The surface this nanobody covers on its target, a WYL domain-containing protein from Sphingomonas, is assembled from a helix near the N-terminus, neighbouring strands, and loops near the C-terminus. It presents both hydrophobic side chains and exposed backbone. All the structures and binding effects described here are computed estimates that only experiments could confirm.

Target sequence: MTDTPAGDVPTVFEGIVRQRCLAATYNRTEVTLAPHIIYTRHGDLFIDGVVLERDGRPPKELKLGTFKLAGLTGLRLTPRAFKANPLFIPSDPKYADSTLMTVELG

Starting binder sequence: EVQLVESGGGLVQPGRSLTLSCAASGSIDTSLLAGWYRQAPGKQRELVAAIFKTETFYADSVKGRFTISRDNAKNSIYLQMNSLRPEDTALYYCARTRGPYGGFAYWGQGTQVTVSS

Backbone model:
């Protein structure tokens, strides 16, 4: 483990506030994701975000993915901007009372 | 309406310690995310430490030297800064969210920390 530490919370906050995509390795795949929300679940930190690239290729369909922060290695902010995507439903009960930060809507 | 007031800044020698305090007034949910940012001249504001419930988070440059804490009875958060270095010189801001949306909404005026021989 000689790369940047996994699970860098300040980096996620910056991505959410500045609406910039993050890059990381997750399950041995390089992902570029638009972080929409960081929240807790059972003592772990999670990010729901729209995946824009996997191993440098755009997905066939955009989806809101759920990522355990501890599993995002090499996490870094990118210059790629995004806007909040309608796939993200901030009122979803899964987020109730557990949200650290979420994107500004509108 | 929420107001945040920082205190505890000053001029100190390298290797010394300071404790910053931030008191909130008004109606605020003390269980929500709160944190400390700093900004040195000519640089972007950067997150130093944050606290959510019992979980604490730190920038790599301050891990092991700084400790954030919260006293909900006093509606206050604190930043204990040990082993201060010249590169810690900055204006330090307390920040709190209003809710989960849109990041930090409330900011203090800042308290200056200067680390110099």
């Amino acid at each position: 483990m000689t790369d940047t530490p996994a699970g860098d919370v300040p980096t996620v906050f910056e991505g959410i506030v500045r609406q910039r995509c993050l890059a990381a390795t997750y399950n041995r795949t390089e992902v570029t994701l638009a972080p929409h929300i960081i929240y807790t679940r059972h003592g772990d930190l999670f990010i729901d975000g729209v995946v824009l690239e996997r191993d440098g290729r755009p997905p066939k369909e955009l989806k809101l993915g759920t990522f355990k922060l501890a599993g995002l290695t090499g996490l870094r902010l990118t210059p790629r901007a995004f806007k909040a995507n309608p796939l993200f439903i901030p009122s979803d009960p899964k987020y109730a009372d557990s949200t650290l930060m979420t994107v500004e809507l509108g | 309406e929420v107001q945040l007031v920082e205190s505890g800044g000053g001029l100190v020698q390298p290797g010394r310690s300071l404790t910053l305090s931030c008191a909130a007034s008004g109606s605020i949910d003390t269980s929500l995310l709160a944190g400390w940012y700093r900004q040195a001249p000519g640089k972007q504001r950067e997150l130093v430490a944050a606290i959510f419930k019992t979980e604490t988070f730190y920038a790599d440059s301050v891990k092991g030297r700084f400790t954030i804490s919260r006293d909900n009875a006093k509606n206050s958060i604190y930043l204990q800064m040990n082993s201060l270095r010249p590169e810690d010189t900055a204006l330090y801001y307390c920040a709190r969210t209003r809710g989960p949306y849109g990041g930090f909404a409330y900011w203090g005026q800042g308290t200056q920390v200067t680390v110099s021989s």

Both chains are numbered sequentially, without an antibody scheme. At the start, binder Leu33 in CDR1 and Leu47 in the framework rest against target Phe13. In CDR2, binder Phe52 and Phe57 meet target Leu100, while CDR3 runs alongside target Thr99 to Thr102. Each mutant is made from, and compared with, the best design so far, called the reference.

Phe104Tyr is predicted to make the binder less potent than the reference, here the starting design. Binder Phe104, in CDR3, lies against target Met101, and with tyrosine there is no reliable model of the complex. The only addition is a hydroxyl, which may be hard to accommodate at a nonpolar contact.

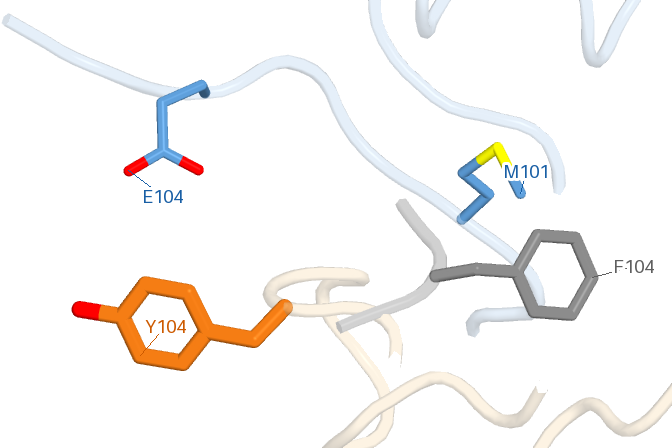
Phe104Tyr is laid onto the reference pose by target Met101 and Glu104, with the old side chain gray, the new one orange and target residues blue. Only one of the repeated predictions is pictured each time, with dashes for its possible hydrogen bonds; a bond that most other predictions lack is treated as absent in the text.

With Pro100Lys, the modelled binder far outperforms the reference, and the change is carried forward. The CDR3 proline rested on target Thr99 and made a backbone hydrogen bond with target Thr102. Lysine only grazes both, while the backbone of binder Gly103 gains a hydrogen bond to target Glu104. These contacts hardly explain so large a gain; removing the rigid proline ring may let the loop settle more comfortably.

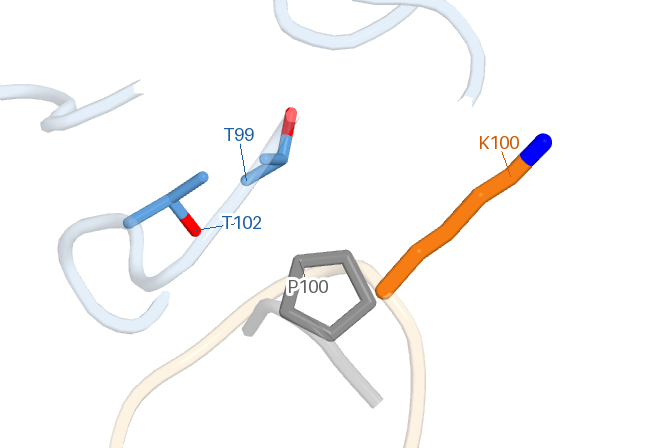
Pro100Lys is shown beside target Thr99 and Thr102.

If Leu33Ala is made, the binder is expected to bind far worse. In the reference, this leucine spans target Phe13 and Met101, linking the helix and strand portions of the site. The mutant cannot be placed with confidence, plausibly because a methyl group is too short to fill that hydrophobic space.

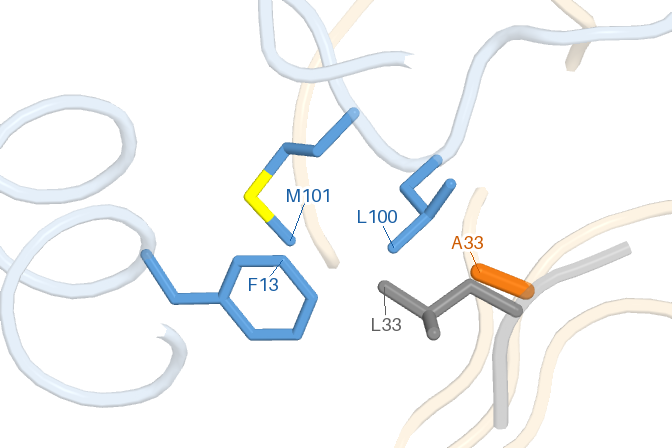
Leu33Ala is shown with target Phe13, Leu100 and Met101.

The Ala34Ser mutant is computed to be about equivalent to the reference and is not kept. Neither residue at this CDR1 position keeps contact with the target. In CDR3, binder Lys100 and Tyr101 gain contacts around target Thr99 and Thr102, while binder Gly102 and Gly103 lose hydrogen bonds, including the one to target Glu104. The gains and losses may simply cancel.

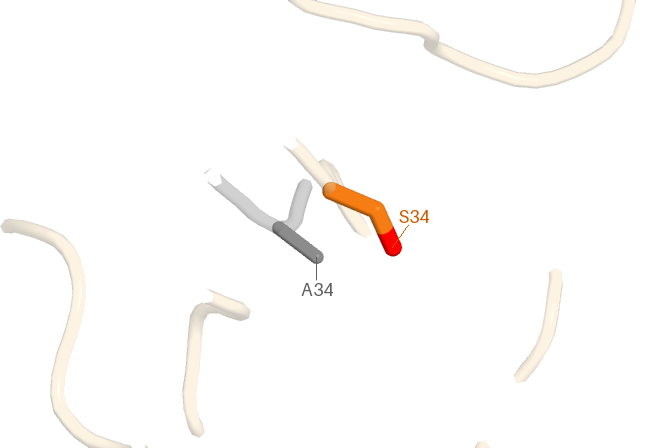
Ala34Ser is shown with no target residue close enough to draw.

Phe52Met is predicted to leave the binder far less potent than the reference. The CDR2 ring covers target Ser98, Thr99 and Leu100, and no dependable bound arrangement emerges with methionine. Although hydrophobic, a thin, flexible chain probably makes a poor substitute for a broad, rigid face.

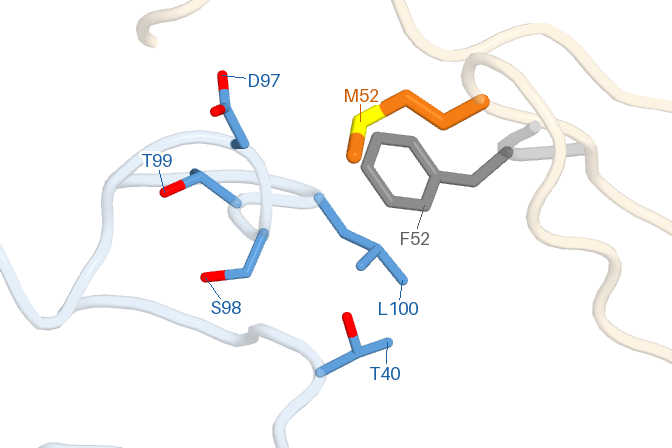
Phe52Met is shown with target Thr40 and Asp97 to Leu100.

Given Gly103Val, the binder falls far short of the reference in predicted binding. Binder Gly103 uses its backbone to hydrogen-bond with target Thr102 and Glu104, and the valine mutant has no trustworthy placement. Glycine allows close approach and unusual backbone angles, either of which a branched side chain could prevent.

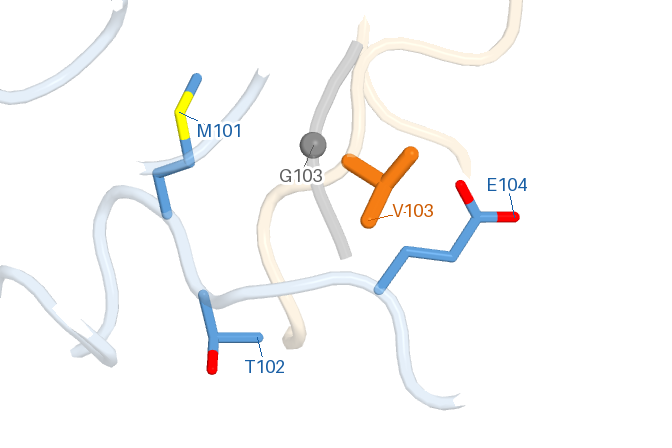
Gly103Val is shown beside target Met101, Thr102 and Glu104.

If Ala50Phe is introduced, computed binding becomes far worse. This CDR2 alanine only brushes target Phe13, and with the larger residue the binding geometry becomes uncertain. A light contact need not mean there is room to spare: the ring may crowd the target helix or the binder's own side chains.

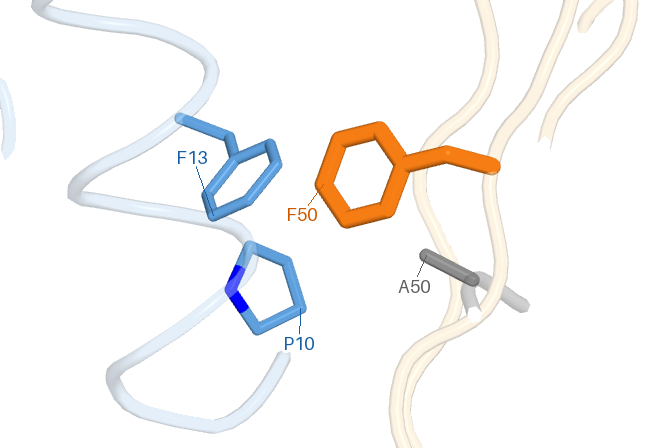
Ala50Phe is shown near target Pro10 and Phe13.

The Phe52Leu mutant, set against the reference, is a far weaker binder in the predictions. No convincing complex replaces the one in which the ring lay across target Ser98, Thr99 and Leu100. Taken with methionine, leucine suggests that hydrophobicity alone is insufficient here and that the ring's size or flatness matters.

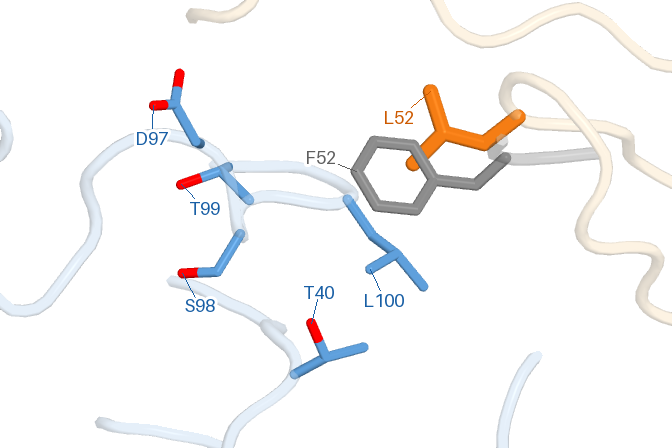
Phe52Leu is shown with target Thr40 and Asp97 to Leu100.

Leu33Asp/Phe52Asp is expected to render the binder far less potent. The leucine met target Phe13 and Met101, the phenylalanine met target Ser98 to Leu100, and the double mutant cannot be positioned reliably. Burying carboxylates against largely nonpolar surfaces probably costs them their water with little in return, though the two effects cannot be separated.

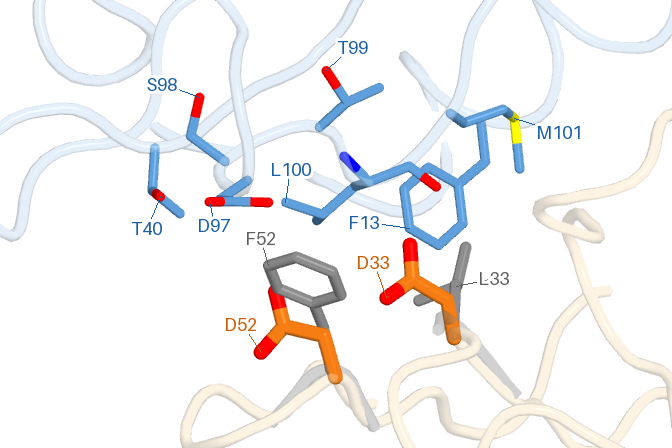
Leu33Asp/Phe52Asp is laid onto the reference pose, with target Phe13, Thr40 and Asp97 to Met101.

With Gly103Phe, the modelled binder underperforms the reference by a wide margin. The glycine's hydrogen bonds to target Thr102 and Glu104 give way to an uncertain complex. An aromatic residue faring as poorly as valine supports the idea that this part of CDR3 has little tolerance for bulk.

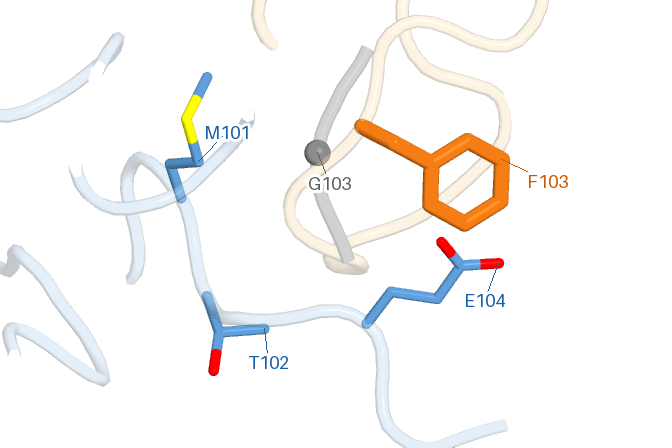
Gly103Phe is shown beside target Met101, Thr102 and Glu104.

If Phe104Ala is made, the binder is predicted to bind far worse. The change removes the ring that rested on target Met101 and leaves no well-defined bound position. Together with the tyrosine result, this points to a need for a side chain that is both large and nonpolar.

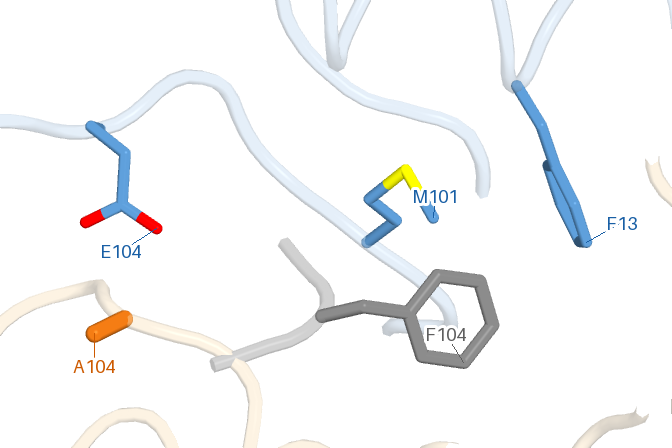
Phe104Ala is laid onto the reference pose near target Phe13, Met101 and Glu104.

The Glu55Met mutant is computed to be a stronger binder and becomes the reference, retaining Lys100. The CDR2 glutamate had no lasting contact, whereas methionine settles against target Thr40 and Leu45. A flexible nonpolar chain appears to extend the hydrophobic contact that binder Phe57 already makes with that leucine.

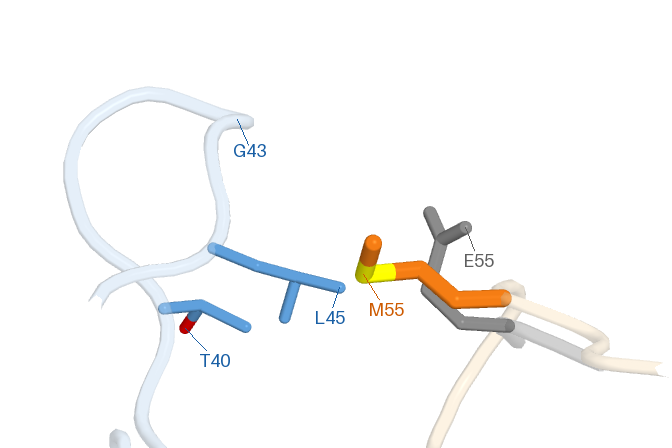
Glu55Met is shown with target Thr40, Gly43 and Leu45.

Gly99Asn is predicted to leave the binder about as potent as the reference, so glycine stays. Neither residue engages the target steadily. Nearby, binder Lys100 and Tyr101 gain contacts around target Thr99 and Thr102, while binder Gly102 loses a hydrogen bond to target Thr102 and binder Phe104 loses its packing against target Met101. CDR3 seems to readjust without net benefit.

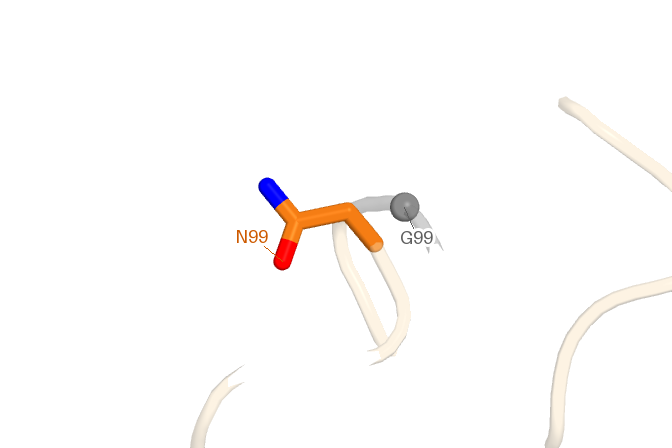
Gly99Asn is shown with no target residue near enough to include.

Carrying Thr97Tyr/Gly103Ile, the binder falls far below the reference in computed binding. Binder Thr97 only skimmed target Leu100, whereas tyrosine lies against target Leu100 and Met101 and hydrogen-bonds to the backbone of target Thr102. Isoleucine trades the glycine's hydrogen bond to target Glu104 for packing against target Val103 and Glu104. Binder Gln44 also gains a hydrogen bond to target Arg18, but binder Gly102 loses its backbone pairing with target Thr102. New contacts evidently do not guarantee a better design. A disturbed CDR3 backbone would fit the other Gly103 mutants, although neither change is tested alone.

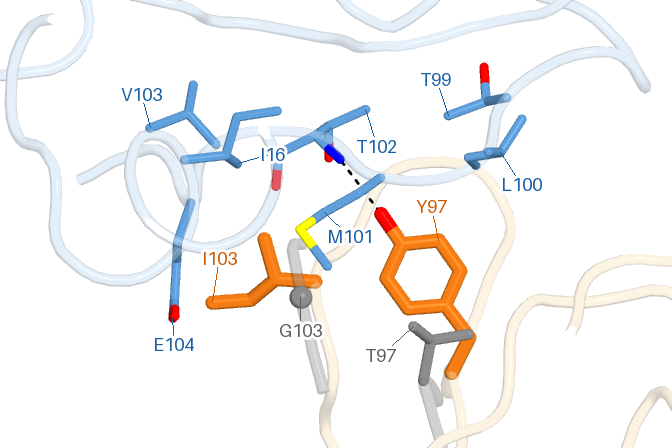
Thr97Tyr/Gly103Ile is shown with target Ile16 and Thr99 to Glu104.

If Phe52Lys/Lys53Asn is made, the binder is expected to bind worse. In the current reference, binder Phe52 contacts target Thr40, Thr99 and Leu100, of which lysine keeps only Leu100. Asparagine gives up the hydrogen bond from binder Lys53 to the backbone of target Asp97. A new salt bridge between binder Arg98 and target Glu104 apparently fails to compensate, and either change could contribute to the decline.

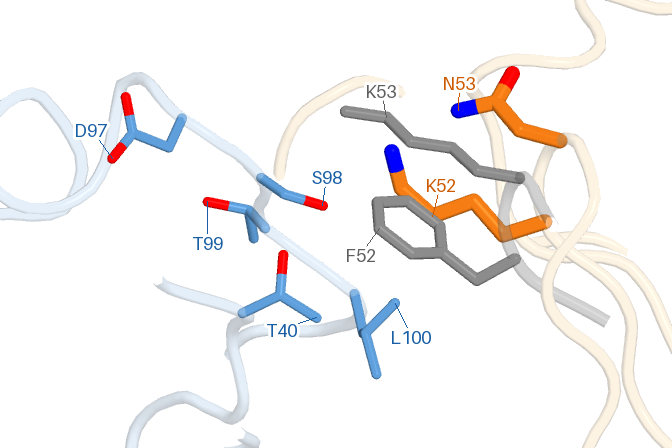
Phe52Lys/Lys53Asn is shown with target Thr40 and Asp97 to Leu100.

The Tyr101Leu mutant is a roughly equivalent binder in the predictions and is not adopted. Both side chains rest on target Pro90. This CDR3 contact seems to be served by nonpolar bulk, with no particular need for a ring or a hydroxyl.

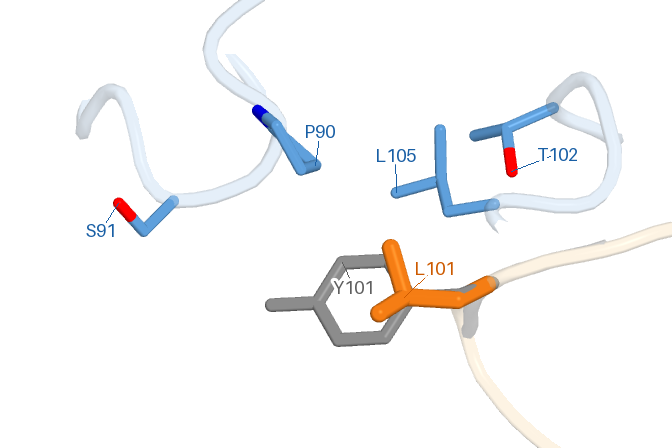
Tyr101Leu is shown with target Pro90, Ser91, Thr102 and Leu105.

Thr97Lys/Lys100Arg is predicted to make the binder more potent than the reference, and both changes are kept. Binder Lys97 lightly touches target Leu100 and Met101, where threonine grazed only Leu100. Binder Arg100 packs against target Thr99, which the lysine there scarcely reached. Arginine's broad, flat end group may offer more packing surface, but the gain can only be assigned to the pair.

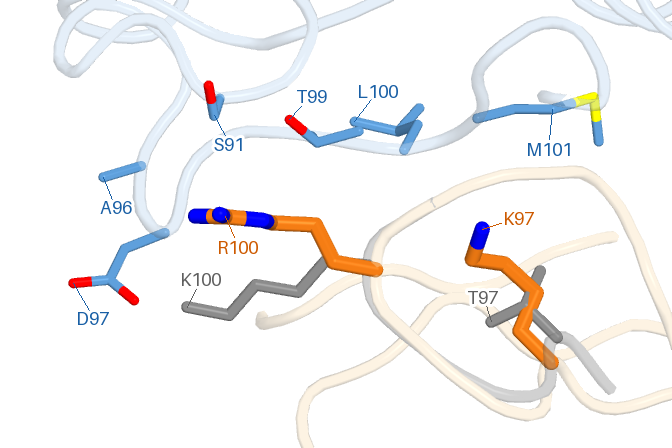
Thr97Lys/Lys100Arg is shown with target residues including Asp97, Thr99, Leu100 and Met101.

The best design overall is therefore Glu55Met/Thr97Lys/Pro100Arg relative to the start. It is predicted to bind far better than the starting design, and its interface is modelled with confidence.

Final binder sequence: EVQLVESGGGLVQPGRSLTLSCAASGSIDTSLLAGWYRQAPGKQRELVAAIFKTMTFYADSVKGRFTISRDNAKNSIYLQMNSLRPEDTALYYCARKRGRYGGFAYWGQGTQVTVSS

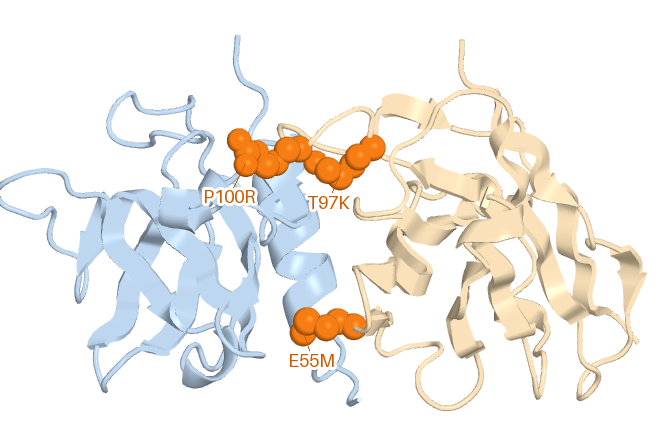
The whole final complex is shown with the target pale blue, the binder pale orange and the side chains that differ from the start as orange spheres.

Against this target, the predictions favor a closely fitted hydrophobic core. Binder Leu33 and Leu47 cover target Phe13, binder Phe52 and Phe57 surround target Leu100, and binder Phe104 meets target Met101. The mutants support a substantial nonpolar side chain at binder position 33 and phenylalanine at 52 and 104, while the case for 47 and 57 rests on modelled contacts alone. Beside this core, binder Gly102 and Gly103 supply backbone hydrogen bonds to target Thr102 and Glu104.

At the edges, the predictions favor methionine at binder position 55 to reach target Thr40 and Leu45, and a long basic residue in place of proline at binder position 100, with the best result from Arg100 paired with Lys97. Binder position 101 accepts tyrosine or leucine, and binder Lys53 offers a hydrogen bond to the target backbone, though its value is not isolated. The predictions argue against shrinking the core side chains, making them polar or charged, and adding bulk at binder Ala50 or Gly103.